# Editing an antibody against a Streptomyces primase/polymerase domain

An arginine on a target loop marks this binding site, its positive charge lying near a nonpolar patch of proline, isoleucine and leucine. The target is the N-terminal domain of a bifunctional DNA primase/polymerase from Streptomyces, and the binder is an antibody Fv.

Target sequence: MTGAMRSARWLASACDDPAGCLREWRVGPRGVVLLPAGRMRDALAVPEILGRGLLAAIARSRRSGSGPVLGDSRCQELVLLMTPGTPPPTGLDRAARYLTSGAWPAVPDPDRQATGPAWLVAPDGCGTLCSPTDVSPLLPQHPSAK

Starting design: VH: QVQLQESGPGLVKPSETLSLTCTVSGFSIDYQIWHWVRQAPGKGLEWLGVIFPDEVTSYNTPFTSRLTISVDTSKNQFSLKLSSVTAADTAVYYCARMSFPYFDHWGQGTLVTVSS VL: EIVLTQSPDFQSVTPKEKVTITCRASQSVRYLLHWYQQKPDQSPKLLIKHADDLESGIPSRFSGSGSGTDFTLTINSLEAEDAATYYCQQSNSLPLTFGQGTKLEIK

Folding the sequences together gives this model.
């Protein structure tokens, strides 16, 4: 099993029908699948500049690498896949969205480099996720963000 | 408490390279997002570019071939080089810190005149 | 590139008047629009962040509103020291852009 196949199966695990998710990526007209947040993983959607700053700061820290990150230049956002069931990061920018139960982010096939959403940091197939512990210390300190 | 100070030559000849340094005091340059902005005399503010903590840069479209922004963490400084200057590059140059998503600290500005 | 268009370009104003400056973005910038004041021969100074959040130390006569594409800076009772040029700036996407500026002068 290739690393890309392992990553696709891991992503699809958020669906009630993982085999259907894998099929939808192969034959669906858009190359993305709506995956539910809240059970297997949450998501943090941030403005592009904040997301690029977070990724750069994580790369300089001694922490493990980040979890998976999507980018889409059409919407000027990055989406970090987050450890579920933990409190959201403190100091979150007003334009950021924390996605949990009830949200359905669109996720591209990890094998496909399509126009639109793309993996800036691909899933590793081992379940690595971004965590509030990794993200909160790297957020700009906002005296008014309380 | 955080202070930014631009330094460099105030006069640059056409076709040469404009070179400026921003010295940061009262705060570490690490883990922050640094920008250069300029203002031609009597004109508005023009964003030039940014450097991120991993030293990745992004430049405004007109400057992509001429502009280099770099950082020296050992000196707590970041710098700008603009090559092949013309009279149109005469401006006050500001360095700025982004406290995402806005510029909360600006240098005092330094006028650079491009003239023979 | 997101273009920010301010209105008016220039306004001569009397102290104690209410002044309104607008900024229109060519596409949505959400709340990622900020206002700066620049007095002659000075660096820009942050007034308002996130469209409507007054920066610490800025007088309460300044306020901002809007989201998406339409934004307003209001000075509710102009003082003489408010004579300056005002800029909006978006940080929604790279390249970052400024409005062209609005100059206020005292009559």
């Amino acid at each position: 099993m290739t690393g890309a196949m392992r990553s696709a199966r891991w992503l699809a695990s958020a669906c009630d029908d993982p085999a259907g998710c894998l099929r939808e990526w192969r034959v669906g007209p858009r190359g993305v699948v709506l995956l539910p947040a809240g059970r297997m993983r949450d998501a943090l959607a941030v403005p592009e500049i904040l997301g690029r700053g977070l990724l750069a700061a994580i790369a300089r820290s001694r922490r493990s690498g980040s979890g998976p990150v999507l980018g889409d230049s059409r919407c000027q956002e990055l989406v970090l896949l987050m450890t579920p069931g933990t409190p959201p990061p403190t100091g979150l920018d007003r334009a950021a969205r924390y996605l949990t139960s009830g949200a359905w982010p669109a996720v591209p096939d990890p094998d496909r480099q399509a126009t639109g959403p793309a993996w800036l940091v691909a899933p590793d197939g081992c379940g690595t996720l971004c965590s509030p512990t990794d993200v909160s210390p790297l957020l700009p300190q906002h005296p008014s963000a309380k | 408490q955080v202070q930014l100070q631009e330094s460099g030559p105030g006069l640059v000849k056409p076709s040469e390279t404009l070179s400026l340094t921003c010295t940061v005091s009262g705060f570490s340059i690490d883990y922050q997002i640094w920008h250069w902005v300029r203002q031609a005399p009597g004109k508005g503010l023009e964003w030039l570019g940014v450097i991120f903590p991993d030293e990745v840069t992004s430049y405004n479209t007109p400057f992509t071939s001429r502009l280099t922004i770099s950082v020296d963490t050992s000196k707590n400084q970041f710098s700008l080089k603009l090559s092949s200057v013309t009279a149109a590059d005469t401006a006050v140059y500001y360095c700025a810190r982004m406290s995402f998503p806005y510029f909360d600290h600006w240098g005092q500005g330094t006028l650079v005149t491009v003239s023979s | 590139e997101i273009v920010l268009t301010q209105s008016p370009d220039f306004q001569s104003v009397t102290p104690k008047e209410k002044v309104t400056i607008t900024c229109r973005a060519s596409q949505s910038v959400r709340y990622l629009l900020h206002w700066y004041q620049q007095k002659p021969d000075q660096s820009p100074k942050l007034l308002i962040k996130h469209a409507d959040d007054l920066e610490s130390g800025i007088p309460s006569r300044f306020s901002g509103s809007g989201s998406g594409t339409d934004f307003t800076l209001t000075i509710n009772s102009l003082e003489a020291e408010d004579a300056a040029t005002y800029y909006c700036q978006q940080s929604n996407s790279l390249p970052l852009t400024f409005g062209q500026g609005t100059k206020l002068e005292i009559k």

Every structure and binding outcome here is computed rather than measured. Numbering runs sequentially along each chain. Binder residues carry VH or VL, and all others belong to the target. Each step edits the current lead, the best design so far.

## Step 1: VH P101R

Problem: Does VH P101R undermine the starting design's predicted binding?

Solution: Yes, severely. VH Pro101, in CDR-H3, only grazes Asp93, and the arginine variant cannot be placed reliably. A long, charged side chain may not fit here, even beside an acid. The start remains the current lead.

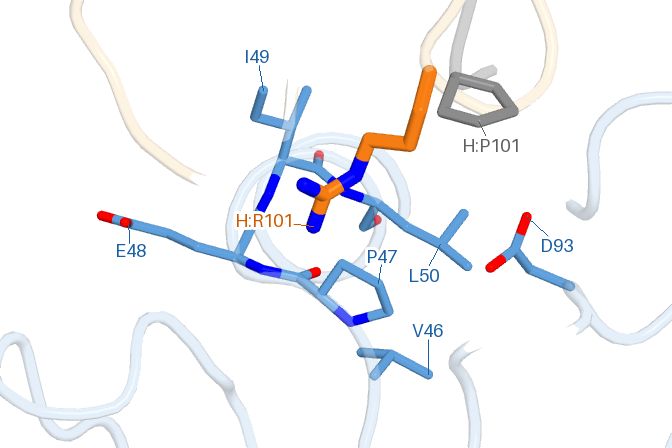
VH P101R is overlaid on the earlier pose near Pro47 and Asp93, with the old side chain gray, the new one orange and target residues blue. These views use one predicted model apiece and draw its polar contacts as dashes; the text counts only contacts that most of the models share.

## Step 2: VL R30M

Problem: Does VL R30M make a better or a worse predicted binder?

Solution: A worse one. In CDR-L1, VL Arg30 forms a salt bridge with Glu77 and a hydrogen bond to the Gln76 backbone. Methionine's side chain can supply neither, and no dependable pose emerges. Arginine stays.

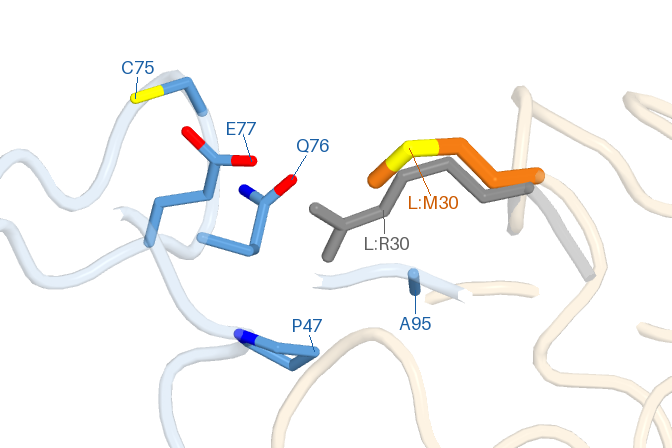
VL R30M is overlaid on the earlier pose beside Gln76 and Glu77.

## Step 3: VH D54Y and VL L94V

Problem: Is predicted binding preserved with VH D54Y and VL L94V?

Solution: No, it is greatly reduced. VH Asp54 in CDR-H2 rests against Ala56, and VL Leu94 in CDR-L3 against Ile49. The variant's pose is uncertain, so added bulk at one position cannot be separated from lost reach at the other. Both edits are dropped.

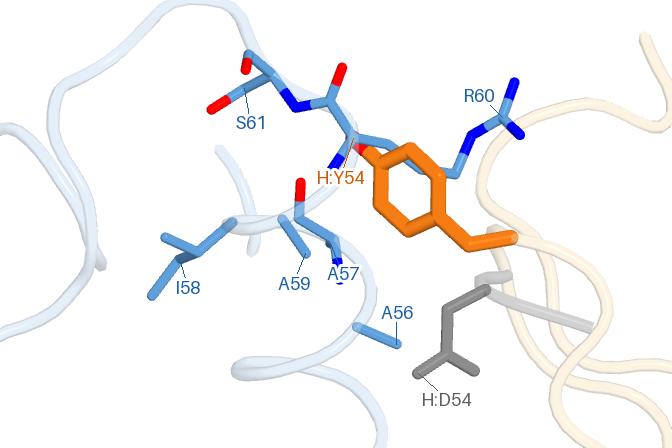
VH D54Y is overlaid on the earlier pose near Ala56, Ala57 and Arg60.

## Step 4: VL Y31D

Problem: Does VL Y31D undermine what the current lead does well?

Solution: No, it improves predicted binding. VL Tyr31 in CDR-L1 merely brushes Arg94, whereas aspartate forms a salt bridge with it. VL Asp52 already pairs with this arginine, so the gain probably comes from surrounding it with more negative charge. The edit is carried forward.

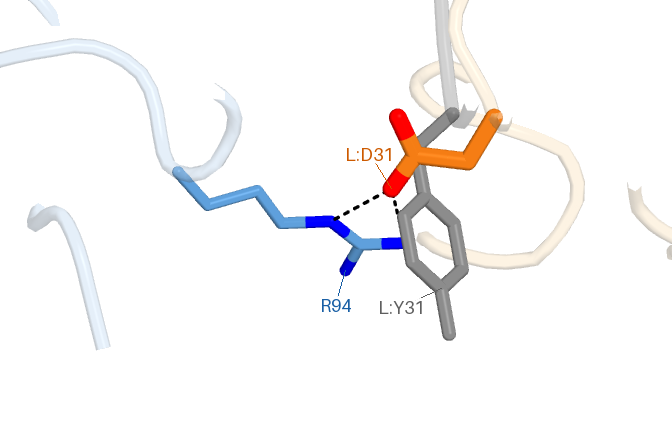
VL Y31D is shown beside Arg94.

## Step 5: VH D54L and VH S99R

Problem: Do VH D54L and VH S99R make the binder better or worse?

Solution: Worse, by prediction. VH Leu54 meets Ala57 where aspartate meets Ala56. In CDR-H3, VH Ser99 skims Pro140 and His142, while arginine hydrogen-bonds to the Gln141 backbone and lies against His142 and Pro143. However, the binder shifts, breaking the VH Asp30 salt bridge to Arg60 and pulling VH Tyr31 off Ala57 and Arg60. These losses may outweigh the gains. Neither edit is kept.

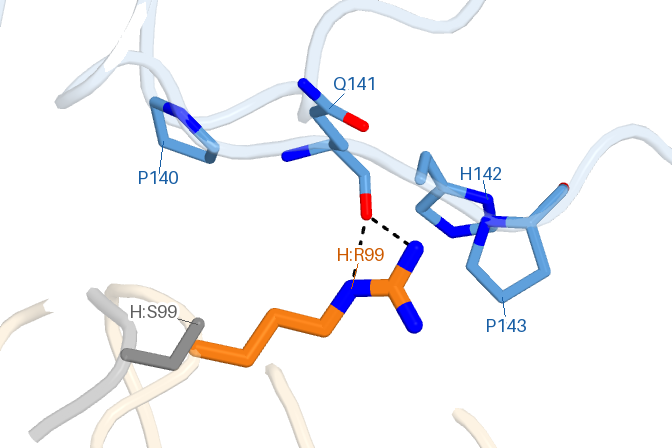
VH S99R is shown with Gln141, His142 and Pro143.

## Step 6: VL R30Y

Problem: Is predicted binding preserved in the VL R30Y variant?

Solution: No, it falls sharply. Tyrosine cannot reproduce the salt bridge from VL Arg30 to Glu77, and the variant has no trustworthy pose. With methionine also faring poorly, the positive charge seems important. Arginine is retained.

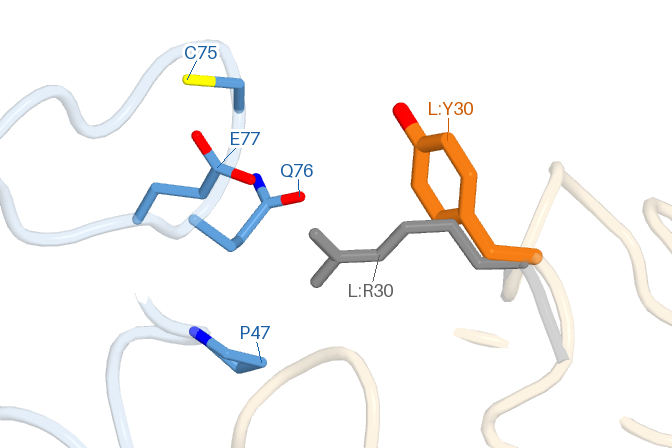
VL R30Y is overlaid on the earlier pose near Gln76 and Glu77.

## Step 7: VH P53Y

Problem: Does VH P53Y undermine the current lead's modelled binding?

Solution: Yes, badly. VH Pro53 in CDR-H2 sits against Ala56 on a target helix, but with tyrosine the binder's placement is uncertain. The large ring may crowd the helix, or the loop may need proline's rigidity. Proline stays.

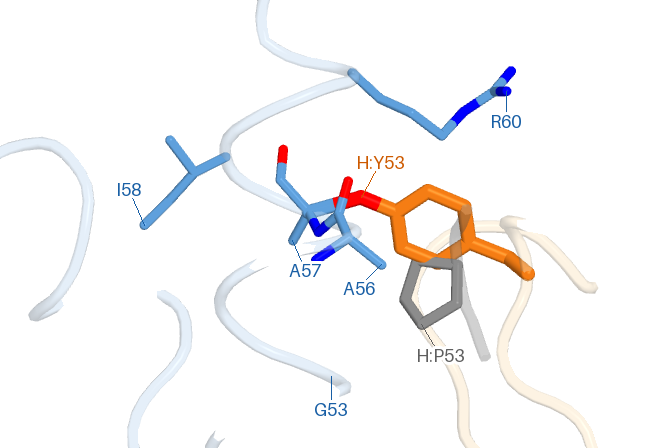
VH P53Y is shown with Ala56, Ala57 and Arg60.

## Step 8: VH F52A

Problem: Is VH F52A expected to give a better or a worse binder?

Solution: A far worse one. VH Phe52 in CDR-H2 covers Ile49, Arg52 and Gly53. Alanine removes the ring, probably leaving a gap against the helix, and no reliable pose results. The edit is dropped.

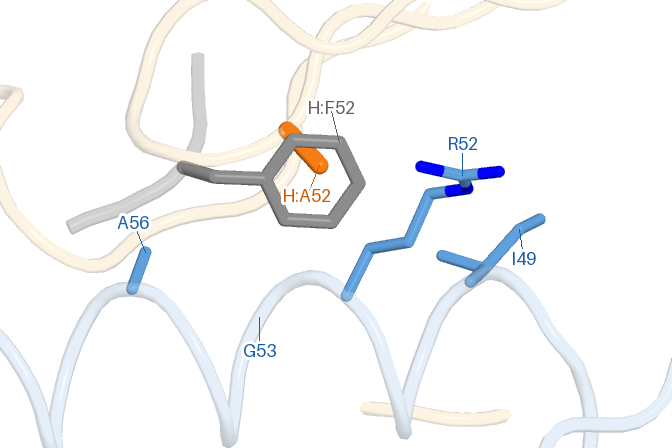
VH F52A is shown with Ile49, Arg52 and Gly53.

## Step 9: VH I33L and VH V56T

Problem: Is binding preserved with VH I33L and VH V56T?

Solution: It is predicted to be preserved and improved. In CDR-H1, VH Ile33 grazes Ile49 and Gly53, whereas leucine settles against Leu138. In CDR-H2, VH Val56 has no lasting contact, and threonine just reaches Arg52. VH Tyr31 gains Pro137, although VH Phe52 loses Ile49. Leucine's branching may suit this nonpolar surface, but neither edit is tested alone. Both are carried forward.

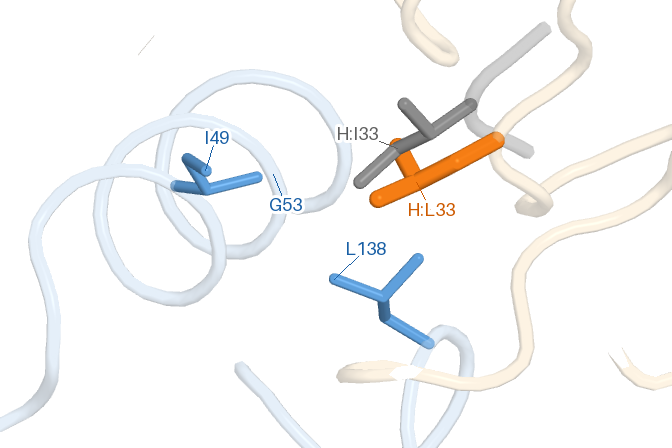
VH I33L is shown with Ile49, Gly53 and Leu138.

## Step 10: VH F100W and VL D31E

Problem: Do VH F100W and VL D31E undermine the current lead?

Solution: Yes, predicted binding weakens. Like VH Phe100 in CDR-H3, tryptophan covers Pro47, Ile49 and Leu50, but it trades Asp93 for Pro140. VL Glu31 keeps the salt bridge to Arg94. The pose moves, separating VH Tyr31 from Ala57 and Arg60 and taking VH Leu33 from Leu138 to Ile49. Either larger side chain could be responsible, and neither is kept.

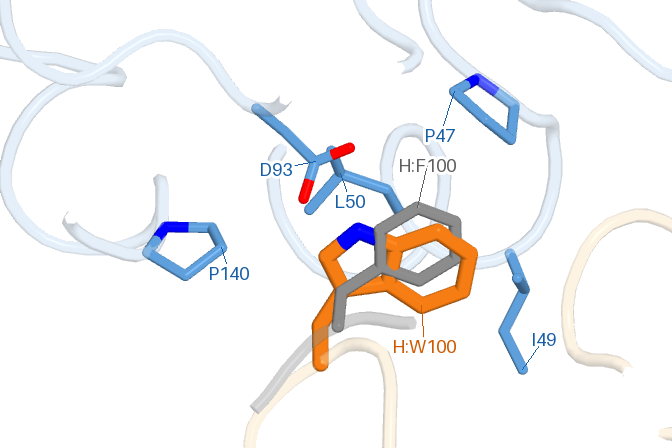
VH F100W is shown with Pro47, Ile49, Leu50 and Pro140.

## Step 11: VH L33R and VH P101G

Problem: Do VH L33R and VH P101G make a better or a worse binder?

Solution: Neither, as predicted binding stays comparable. VH Arg33 lies against Gly53 instead of Leu138, and VH Gly101 gives up proline's contact with Asp93. In the shifted pose, VH Phe100 loses Pro47 and Ile49, while hydrogen bonds involving backbone atoms link VH Asp30 to Arg60 and VH Gln32 to Leu138. Gains and losses appear to cancel. The current lead is unchanged.

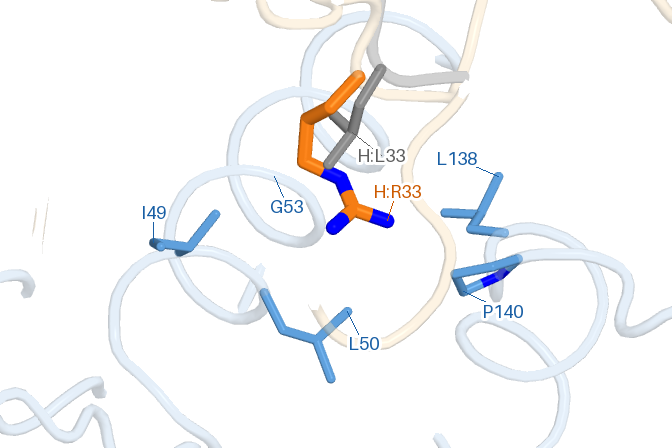
VH L33R is shown with Gly53 and Leu138.

## Step 12: VH T56S

Problem: Is predicted binding preserved in the VH T56S variant?

Solution: Yes, essentially. Threonine and serine both touch Arg52 only lightly, suggesting that threonine's methyl group contributes little. The current lead keeps threonine.

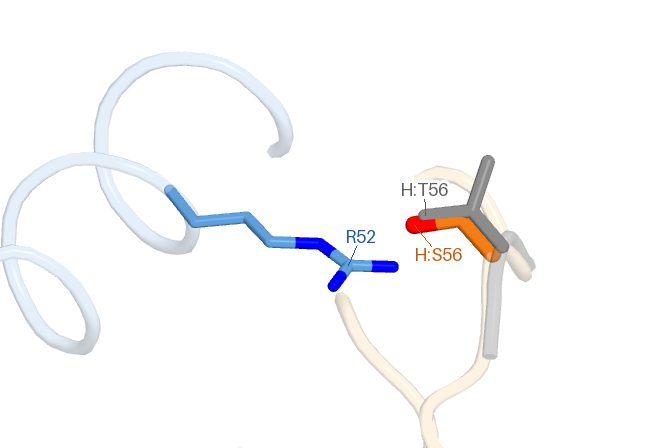
VH T56S is shown beside Arg52.

## Step 13: VH D30Y and VL D53Q

Problem: Do VH D30Y and VL D53Q undermine computed binding?

Solution: Yes, they do. In CDR-H1, tyrosine replaces the VH Asp30 salt bridge to Arg60 with simple packing. In CDR-L2, VL Gln53 brushes Arg94 as aspartate does, and also skims His142 and Ser144. Elsewhere, VH Tyr31 loses Ala57 and Pro137. The missing charge pair is a plausible cause, though it is not isolated. Both edits are dropped.

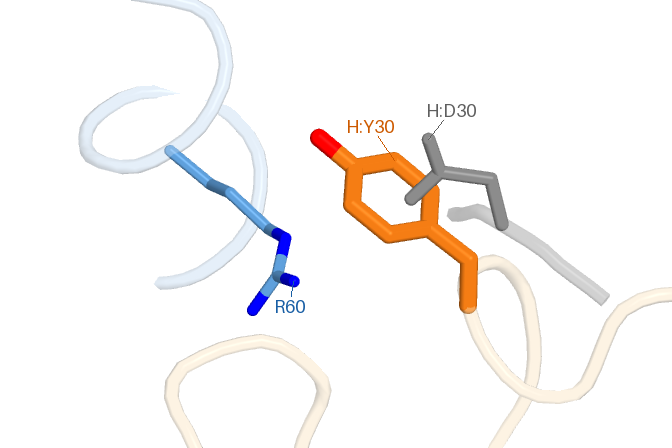
VH D30Y is shown beside Arg60.

## Step 14: VH F100Y and VL K49Q

Problem: Is the binder better or worse with VH F100Y and VL K49Q?

Solution: It is predicted to be worse. VH Tyr100 keeps phenylalanine's contacts with Pro47, Ile49, Leu50 and Asp93. Neither VL Lys49, in the framework, nor its replacement steadily touches the target. The contacts do not explain the decline, and neither edit is kept.

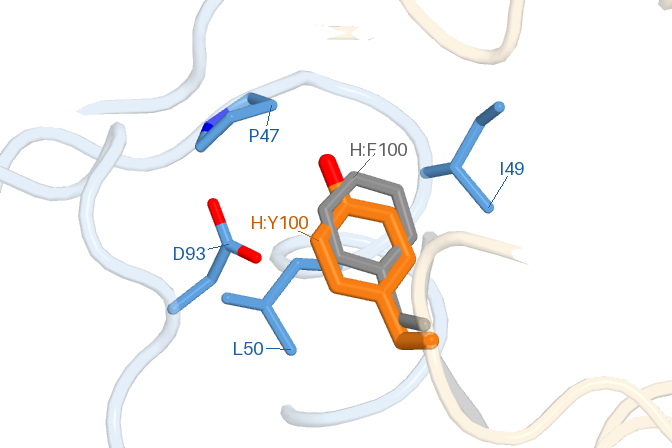
VH F100Y is shown with Pro47, Ile49, Leu50 and Asp93.

## Step 15: VH L33I and VL D52K

Problem: Is predicted binding preserved with VH L33I and VL D52K?

Solution: No, it is reduced. VH Ile33 gives up Leu138 for faint contact with Ile49 and Gly53. In CDR-L2, lysine removes the VL Asp52 salt bridge to Arg94 and finds no steady partner. Poorer packing, charge repulsion or both may be responsible, despite new hydrogen bonds from CDR-H2. The current lead stands.

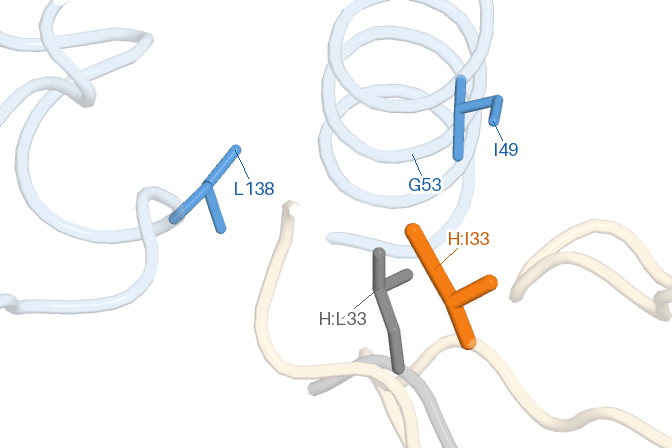
VH L33I is shown with Ile49, Gly53 and Leu138.

## Step 16: VH P101T

Problem: Does VH P101T undermine what the current lead does well?

Solution: No, it builds on it, with better predicted binding. VH Pro101 rests against Asp93, whereas threonine meets Pro47, which VH Phe100 releases. VH Tyr31 moves from Pro137 to Leu138, VH Leu33 moves from Leu138 to Ile49, and framework residue VH Val2 reaches Pro143. A compact side chain without proline's ring may let the interface settle while avoiding arginine's bulk. The edit is carried forward.

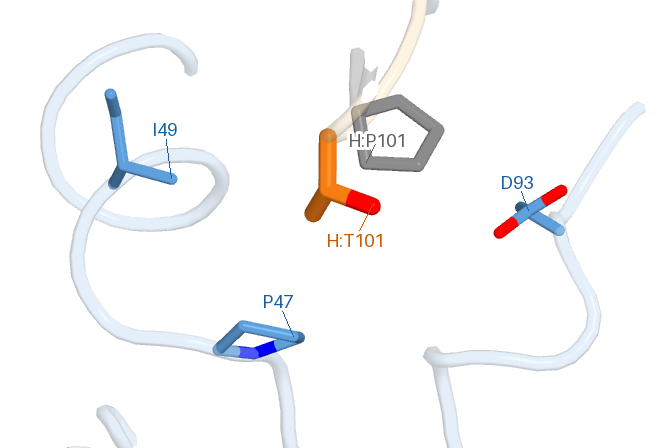
VH P101T is shown with Pro47, Ile49 and Asp93.

## Step 17: VL L32F

Problem: Does VL L32F make a better or a worse predicted binder?

Solution: A worse one. VL Leu32 in CDR-L1 lies against Pro47. Phenylalanine keeps that contact and adds Ala95, but VH Phe100 loses Leu50, suggesting that the larger ring disturbs neighbouring packing. Leucine stays.

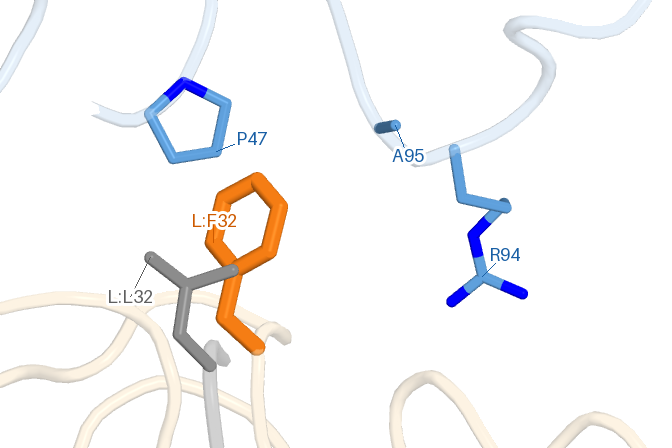
VL L32F is shown with Pro47, Arg94 and Ala95.

## The final design

The best design comes from step 16 and carries VL Y31D, VH I33L, VH V56T and VH P101T. It is predicted to bind far better than the start, and its interface is modelled with confidence.

Final sequence: VH: QVQLQESGPGLVKPSETLSLTCTVSGFSIDYQLWHWVRQAPGKGLEWLGVIFPDETTSYNTPFTSRLTISVDTSKNQFSLKLSSVTAADTAVYYCARMSFTYFDHWGQGTLVTVSS VL: EIVLTQSPDFQSVTPKEKVTITCRASQSVRDLLHWYQQKPDQSPKLLIKHADDLESGIPSRFSGSGSGTDFTLTINSLEAEDAATYYCQQSNSLPLTFGQGTKLEIK

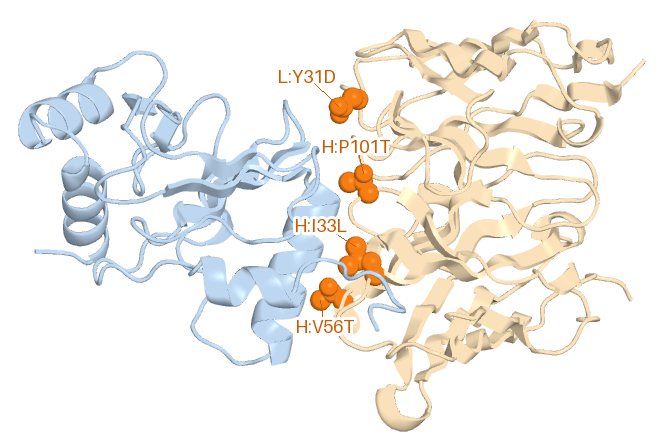
The final complex shows the target in pale blue and the binder in pale orange, with side chains that differ from the start as orange spheres.

## What this target wants from a binder

The predictions favor complementary charges: VL Asp31 and VL Asp52 at Arg94, VL Arg30 at Glu77, and VH Asp30 at Arg60. Single edits support VL Asp31 and VL Arg30, while the others rest on paired edits. VL His50 also hydrogen-bonds to Asp93 but is never varied.

On the target's helices and the adjoining surface, they favor closely fitted, largely nonpolar side chains. VH Phe52 and VH Leu33 cover Ile49, VH Phe100 covers Leu50 and Pro140, VH Pro53 meets Ala56 and Ala57, and VH Tyr31 reaches from Ala57 to Leu138. Pro47 suits the modest size of VL Leu32 and VH Thr101, and VH position 56 accepts threonine or serine.

The predictions argue against breaking the charge pairs, removing the VH Phe52 ring, or placing large side chains at VH positions 53 and 101 or VL position 32. Replacing VH Asp54 or enlarging VH Phe100 also looks unfavorable, though only paired edits test this. Judge each new contact by what it costs across the rest of the interface.